The target is a bacterial DUF3052 domain-containing protein. Its binding site, mostly loop with a little helix and strand, mixes phenylalanines with acidic residues.

Target sequence: MAGYSGTPLAKKLGIKNGFKVLIVNQPDHYFDLFDNFPEVEEGDEHEVLDFIHFFTTGKDELEEQLRFLKERMKKDGMLWVSWPKKASRIPTTVDENLVRSMALQNGLVDVKVCAVDDVWSGLKLVYRVKDR

Starting minibinder, 80 residues: MSKESMKAFLKPKLFSIFEKVLEGNGVTIEEAAKLQFKEFKALAEKAGLNLPRLTLVAALFALFAFYKEAKKEEARRAAQ

The two are predicted to dock like this:
Amino acid sequence: MAGYSGTPLAKKLGIKNGFKVLIVNQPDHYFDLFDNFPEVEEGDEHEVLDFIHFFTTGKDELEEQLRFLKERMKKDGMLWVSWPKKASRIPTTVDENLVRSMALQNGLVDVKVCAVDDVWSGLKLVYRVKDR
Amino acid sequence: MSKESMKAFLKPKLFSIFEKVLEGNGVTIEEAAKLQFKEFKALAEKAGLNLPRLTLVAALFALFAFYKEAKKEEARRAAQ
């Protein structure tokens, strides 16, 4: 059984005060997952962001959105992609290996995996150091 | 747990949001501190606020912080 982490979710995801953020397709309870939420500014799809968190269940959506969202990341920013855990029983064509392989196709590398909650897994994607 | 102590604790912008939401809906600080974000957002909309969602998120978490501190102070006084 995967143990509950004592680390607050904002720290696990790396959200910090002053970030400009974009959160896409989040579950209704997303903000209720946090003990504290940093003071951040919500950006939009026309801006370059420090932090993006994208939720998806579909391979086609993942492919399309990765092409788009990578261009919205600051070079030192991060993109979290989240998909349902198998145990959640939510139908999905997305798993960790698919996210990793599509990220590589888009010039991104994974640097961290974590559970967002009991339903959603997350993989942290960044630009390679040489591409910054 | 008083309006005056909340005003002293919160940034003026966030206090203003709470004043409108709580008074506009007849909701106490204690009741608001138990809300999920979706519920708080609905109350803000009923109070006529059209604010960015992360502004509302910041407001709700500031309320949680105030409520938590107020409850600690109440417990501290009861133990004296």
């Amino acid at each position: 059984m995967a143990g509950y982490s004592g680390t607050p979710l904002a720290k696990k995801l790396g959200i910090k005060n002053g970030f400009k953020v974009l959160i896409v397709n989040q579950p209704d309870h997303y903000f209720d997952l946090f003990d504290n939420f940093p003071e951040v500014e919500e950006g939009d799809e026309h801006e370059v962001l420090d932090f993006i968190h994208f939720f998806t269940t579909g391979k086609d959506e993942l492919e399309e959105q990765l092409r788009f969202l990578k261009e919205r990341m600051k070079k030192d920013g991060m993109l979290w992609v989240s998909w349902p855990k198998k145990a959640s029983r939510i139908p999905t064509t997305v798993d960790e290996n698919l996210v990793r392989s599509m990220a590589l196709q888009n010039g991104l590398v994974d640097v961290k995996v974590c559970a967002v909650d009991d339903v959603w897994s997350g993989l942290k994607l960044v630009y390679r150091v040489k591409d910054r | 747990m008083s309006k005056e102590s909340m005003k002293a604790f919160l940034k003026p912008k966030l206090f203003s949001i709470f004043e409108k939401v709580l008074e506009g809906n007849g909701v106490t600080i204690e009741e608001a501190a138990k809300l999920q974000f979706k519920e708080f957002k609905a109350l803000a909309e009923k109070a006529g606020l059209n604010l960015p969602r992360l502004t509302l998120v910041a407001a709700l978490f500031a309320l949680f912080a105030f409520y938590k501190e107020a409850k600690k102070e109440e417990a501290r006084r009861a133990a004296q």

All structures and outcomes here are computed rather than measured, with each change judged by how a model rates the predicted interface. Changes always refer to binder residues. Each candidate is built from and compared with the reference, the best design so far, which is initially the starting minibinder.

## Candidate 1: F37->I

Binder F37, in helix 4, rests against target F31 and makes a backbone hydrogen bond to target D32. What does isoleucine do here?

Prediction: A large loss, with no reliable placement of the binder. A shorter, branched side chain may cover target F31 poorly.

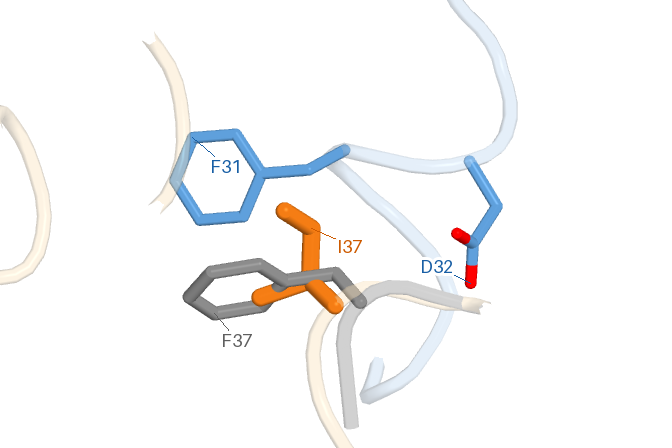
F37->I overlaid on the reference pose, with the old side chain gray, the new one orange, and target F31 and D32 blue. The close-ups each come from a single predicted structure, whose polar contacts are dashed; the text counts only contacts that most of the models share.

## Candidate 2: L54->N/F61->Y

In helix 5, binder L54 touches target F31 and E42, while binder F61 lies along the target's F34–F37 loop. How do two more polar residues fare?

Prediction: Binding becomes far less likely, and the model settles on no complex. Burying either new polar group could be costly, but their effects cannot be separated.

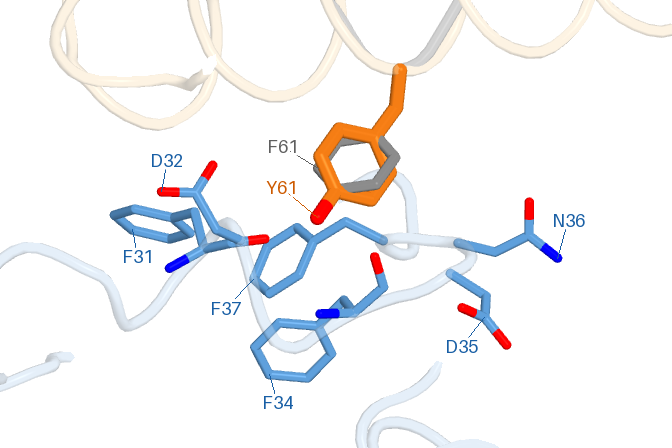
F61->Y overlaid on the reference pose, beside target F31, D32 and F34–F37.

## Candidate 3: L54->M

Binder L54 sits against target F31 and E42. What follows if it becomes methionine?

Prediction: A gain, making this the reference. M54 keeps both contacts and also reaches target F37 and V40, although binder R53 stops packing against target E42. The longer, flexible chain probably fills this largely nonpolar patch better.

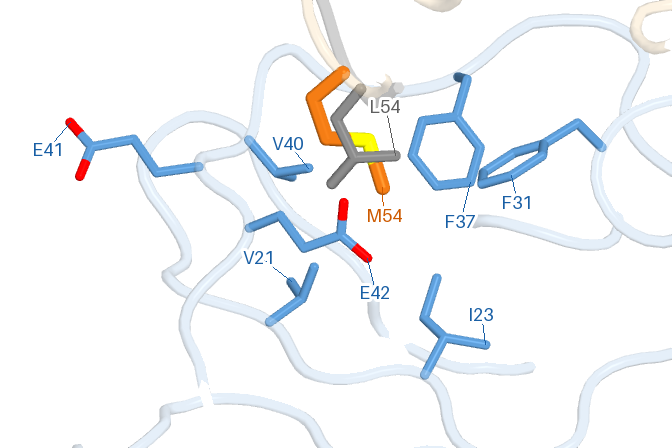
L54->M among target residues including F31, F37, V40 and E42.

## Candidate 4: K68->Y

Binder K68, farther along helix 5, only grazes target D35. Does tyrosine make a difference?

Prediction: The design is much less likely to bind, and its pose is uncertain. Removing a positive charge near an acidic loop may matter, but so faint a contact hardly explains the effect.

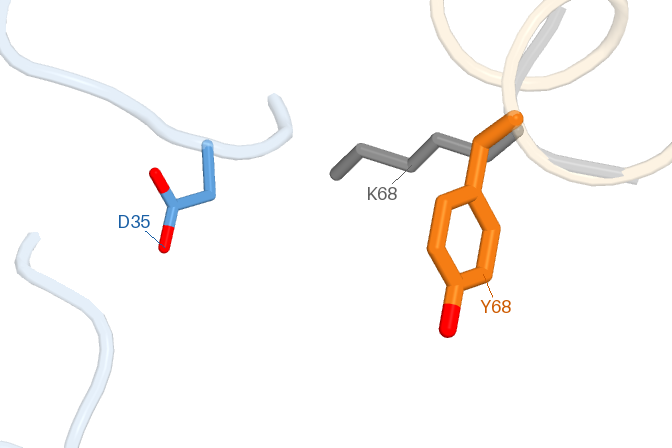
K68->Y overlaid on the reference pose, near target D35.

## Candidate 5: F37->L

Binder F37 contacts target F31 and D32. How does leucine compare?

Prediction: The model shows a large loss and cannot dock the binder with confidence. Hydrophobic character alone seems insufficient to replace the ring.

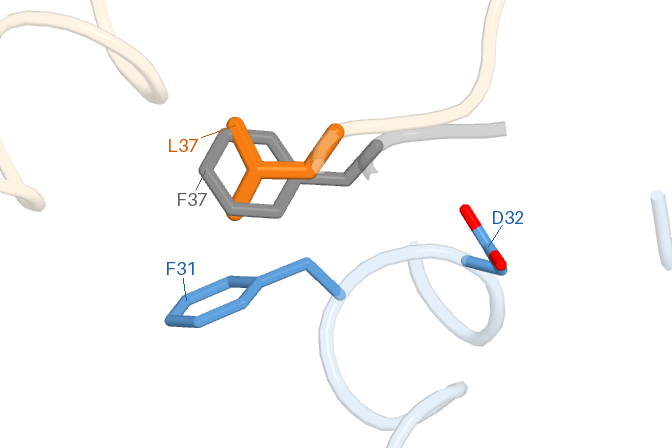
F37->L beside target F31 and D32.

## Candidate 6: R53->S/F61->Y

Binder R53, in helix 5, leans on target F31 and forms a salt bridge with target E42; binder F61 covers the target's F34–F37 loop. What do serine and tyrosine do?

Prediction: Together they bring a large loss, leaving no dependable pose. Serine cannot span the salt bridge, and tyrosine's hydroxyl may crowd the loop; either could be responsible.

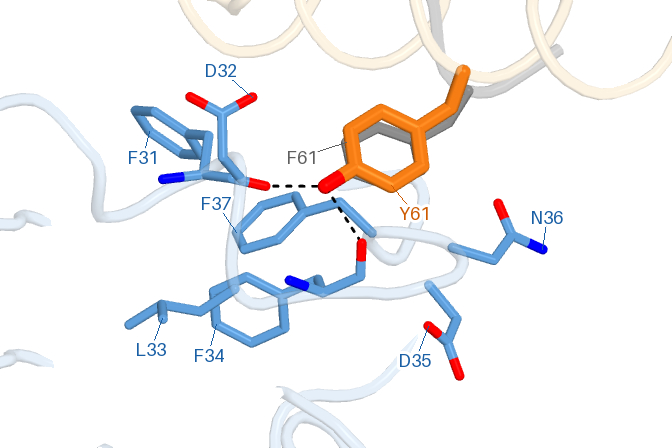
F61->Y with target residues F31 through F37.

## Candidate 7: F18->V

Binder F18, in helix 2, has no consistent contact with the target. What comes of shrinking it to valine?

Prediction: The design is more likely to bind and becomes the reference, carrying M54 along. V18 also stays off the target, and the salt bridge from binder K38 to target D28 disappears. The contacts do not explain the gain.

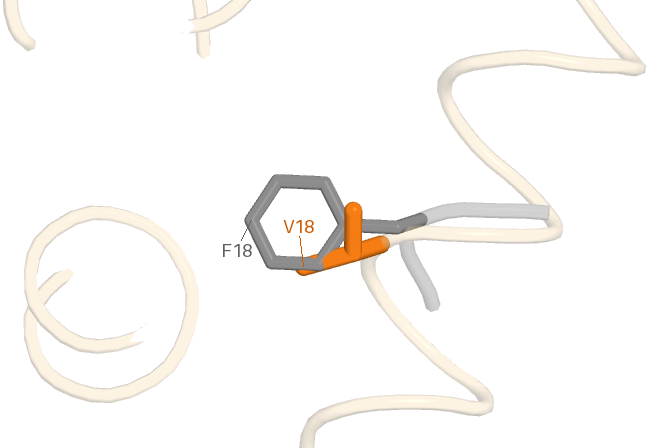
F18->V, with no target residue near enough to draw.

## Candidate 8: R53->K/F61->Y

Binder R53 meets target F31 and E42, and binder F61 meets the target's F34–F37 loop. How does lysine paired with tyrosine fare?

Prediction: A large loss, with no convincing complex. Keeping the positive charge is not enough in this pair. Y61 is common to three losing candidates and so is suspect, but none isolates it.

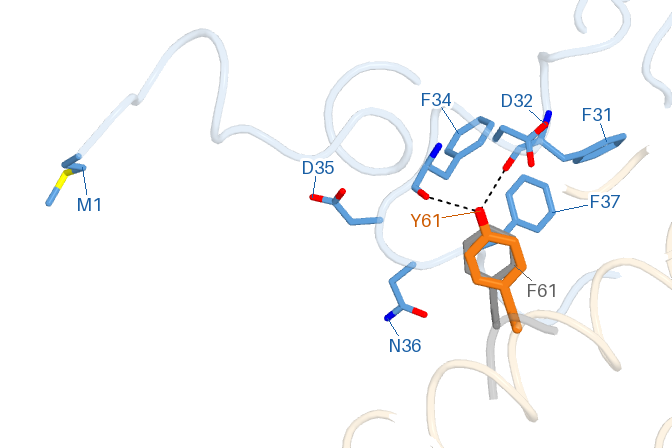
F61->Y near target residues including F31, D32 and F34–F37.

## Candidate 9: Q36->T/V57->L

Binder Q36, in a loop, touches target D32, while binder V57, in helix 5, nestles against target F31 and F37. What happens with threonine and leucine?

Prediction: By the model, binding is far less likely. Both residues keep their partners, binder K38 regains its bridge to target D28, and binder R53 again packs against target E42. These contacts leave the loss unexplained, though leucine might be too bulky.

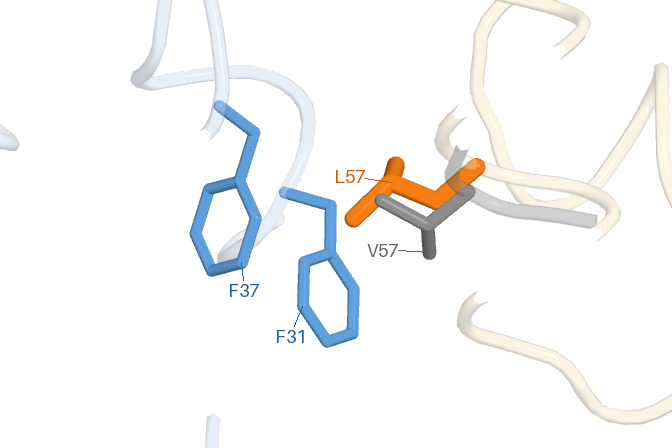
V57->L against target F31 and F37.

## Candidate 10: F37->M

Binder F37 lies on target F31, its backbone bonded to target D32. What is the effect of methionine?

Prediction: A loss, though milder than with isoleucine or leucine. M37 preserves both interactions, so its flexible chain may partly imitate the ring without supplying the same broad face.

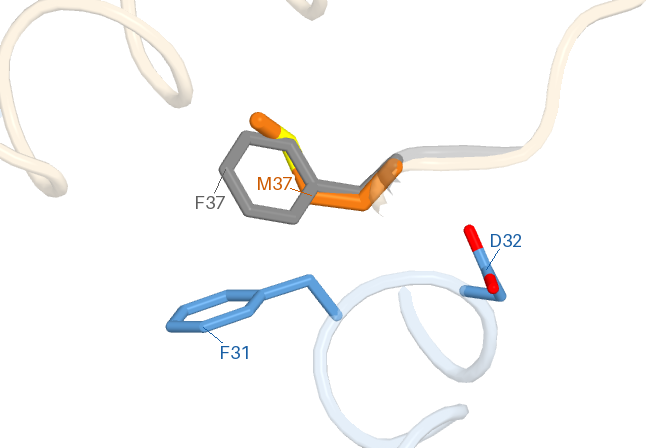
F37->M next to target F31 and D32.

## Candidate 11: M54->Y

Binder M54 touches target F31, F37, V40 and E42. How does tyrosine suit this patch?

Prediction: The chance of binding falls sharply, and the binder has no trustworthy placement. A rigid, hydroxyl-bearing ring probably cannot fit where leucine and methionine do.

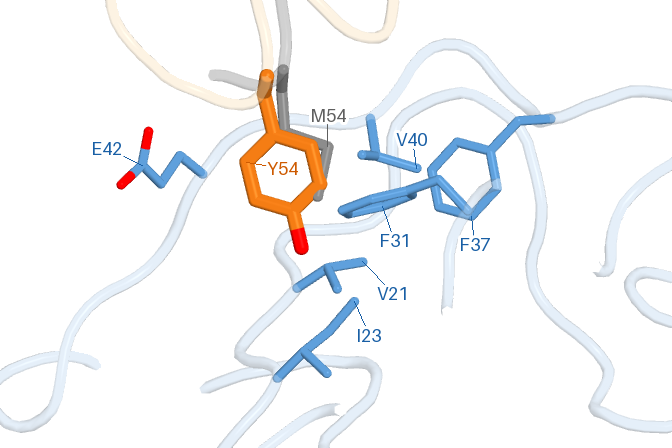
M54->Y among target V21, I23, F31, F37, V40 and E42.

## Candidate 12: F37->N

Binder F37 adjoins both aromatic F31 and acidic D32 on the target. What does asparagine do?

Prediction: It produces a large loss, and the model finds no firm pose. A small polar amide likely offers target F31 too little nonpolar surface.

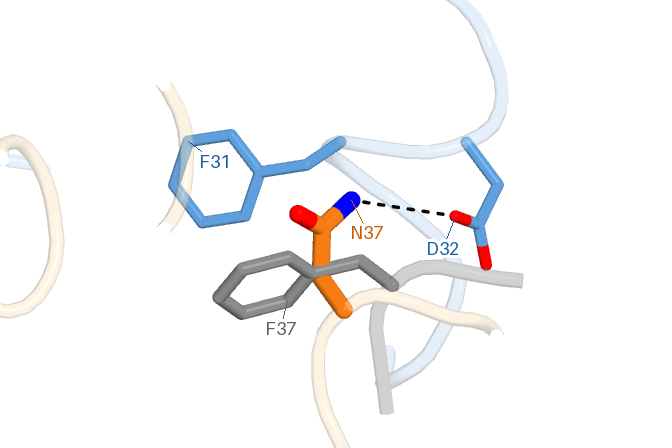
F37->N alongside target F31 and D32.

## Candidate 13: F64->K

Binder F64, in helix 5, makes no lasting target contact. Does lysine alter the outlook?

Prediction: A gain, so K64 joins V18 and M54 in the reference. It has no steady partner either, but the salt bridge between binder K38 and target D28 returns. Added positive charge may complement the acidic site from a distance.

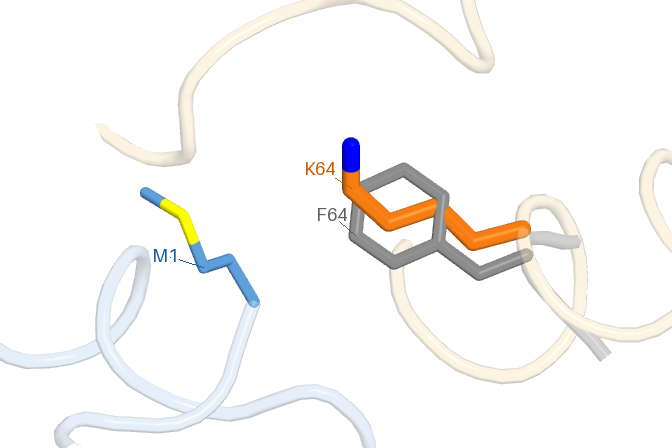
F64->K with target M1.

## Candidate 14: Q36->H

Binder Q36 rests against target D32. How does histidine compare?

Prediction: The design is about as likely to bind as before, and the reference keeps Q36. H36 retains the contact and adds a hydrogen bond to target D32, which may merely replace bonds to water.

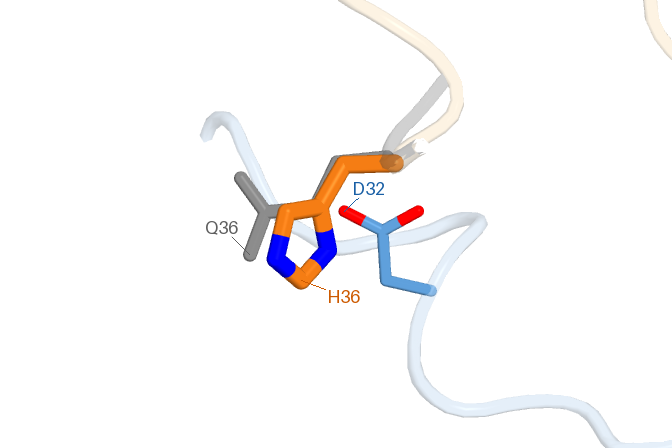
Q36->H beside target D32.

## Candidate 15: F61->R

Binder F61 spreads across target F34, D35, N36 and F37. What follows from placing arginine here?

Prediction: Binding is much less likely. R61 forms a hydrogen bond to the backbone of target F34 but gives up the packing along the loop, apparently a poor trade.

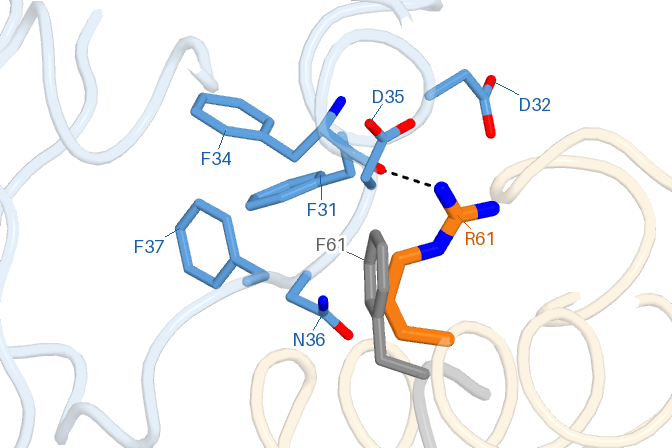
F61->R near target F31, D32 and F34–F37.

## Candidate 16: V57->M

Binder V57 sits against the rings of target F31 and F37. How does methionine fare?

Prediction: The loss is large, and no well-defined complex emerges. The space may be too tight for a longer chain, even a flexible one.

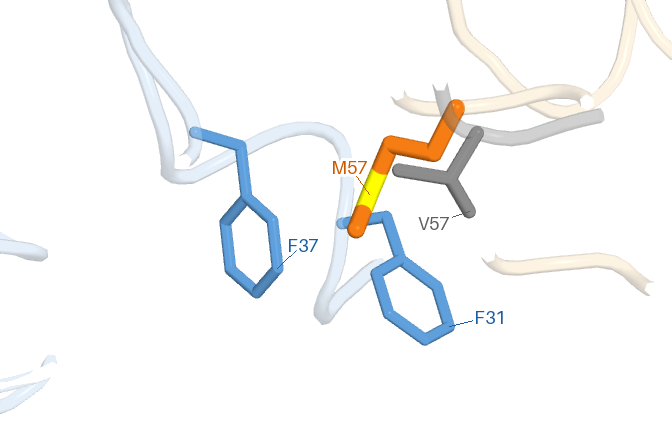
V57->M facing target F31 and F37.

## Candidate 17: F61->H/K68->R

Binder F61 lines the target's F34–F37 loop, while binder K68 has no stable contact in the current reference. What do histidine and arginine do?

Prediction: The pair makes binding more likely, and both enter the reference. H61 keeps the loop packing and adds hydrogen bonds to the backbone of target F31, F34 and F37. R68 just brushes target D35, and binder K38 now also packs against target D28. A compact polar ring plausibly suits the exposed backbone, though neither change is tested alone.

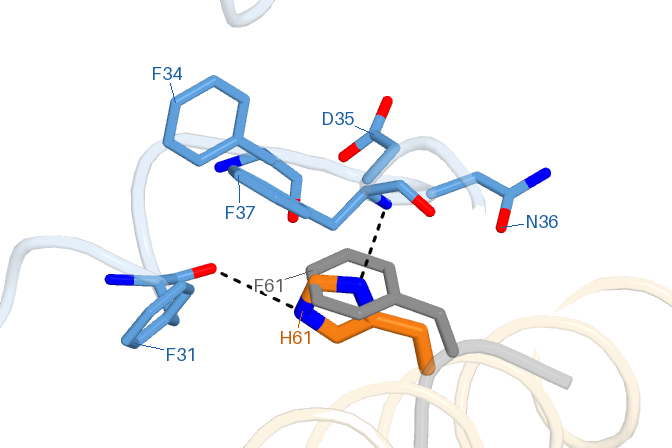
F61->H with target F31 and F34–F37.

## Candidate 18: V57->Y

Binder V57 contacts target F31 and F37. What happens when tyrosine brings another ring to this cluster?

Prediction: A large loss, with the binder's position unresolved. As with methionine, extra bulk probably keeps helix 5 from seating.

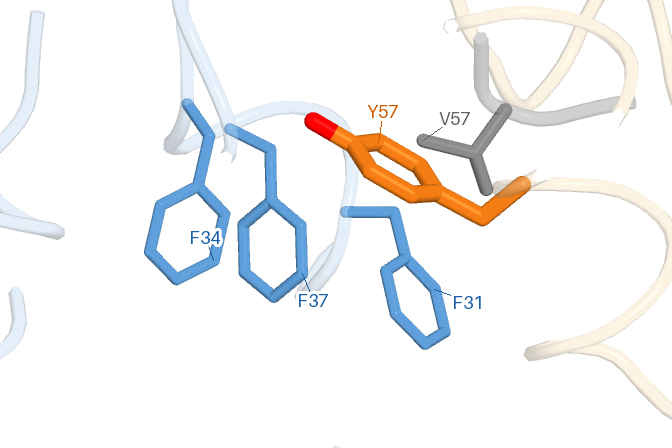
V57->Y among target F31, F34 and F37.

## Candidate 19: F37->R

Binder F37 packs against target F31 and bonds through its backbone to target D32. How does arginine compare?

Prediction: The design is far less likely to bind. R37 still touches target F31, forms a salt bridge with target D32 and hydrogen-bonds to the backbone of target D28. Binder R53 and M54 gain packing against target E42 and V21, respectively, but binder Q36 loses target D32 and binder K38 loses target D28. Arginine may be displacing its neighbours from their partners.

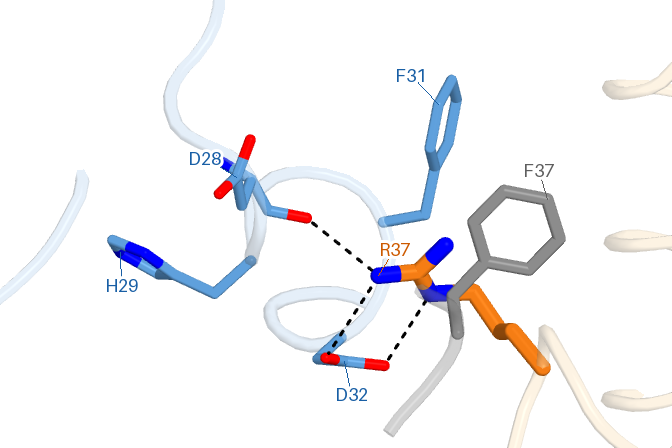
F37->R with target D28, H29, F31 and D32.

## The resulting design

Candidate 17 is the best overall, carrying F18->V/L54->M/F61->H/F64->K/K68->R. By the model, it is far more likely to bind than the start.

Its sequence: MSKESMKAFLKPKLFSIVEKVLEGNGVTIEEAAKLQFKEFKALAEKAGLNLPRMTLVAALHALKAFYREAKKEEARRAAQ

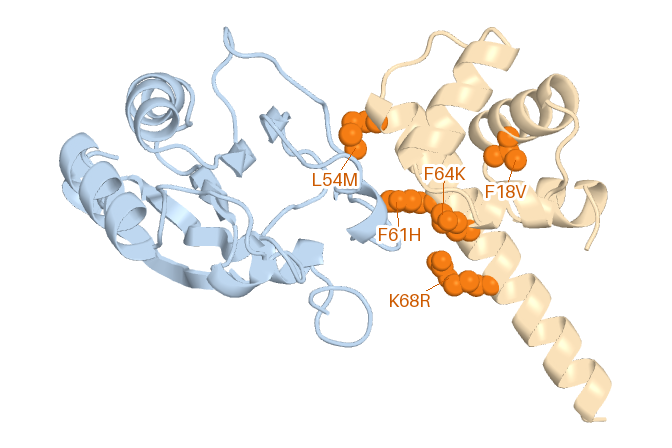
The whole final complex, with the target pale blue, the binder pale orange and side chains that differ from the start as orange spheres.

## What this target wants

The predictions favor close nonpolar packing around target F31 and F37, supplied by phenylalanine at binder position 37, flexible methionine at 54 and small valine at 57. At binder position 61, they favor a compact ring along the target's F34–F37 loop, with histidine, tested together with R68, adding backbone hydrogen bonds.

Around this core, binder K11, K38 and R53 form modelled salt bridges with target E39, D28 and E42, respectively, though none is changed alone. Binder position 36 accepts glutamine or histidine, and binder V18 and K64 are favored without steady contacts.

On the binder, the predictions argue against replacing F37, enlarging V57, putting tyrosine at 54 or 68, or putting arginine at 61. Tyrosine at 61 is also doubtful, although it appears only in paired changes.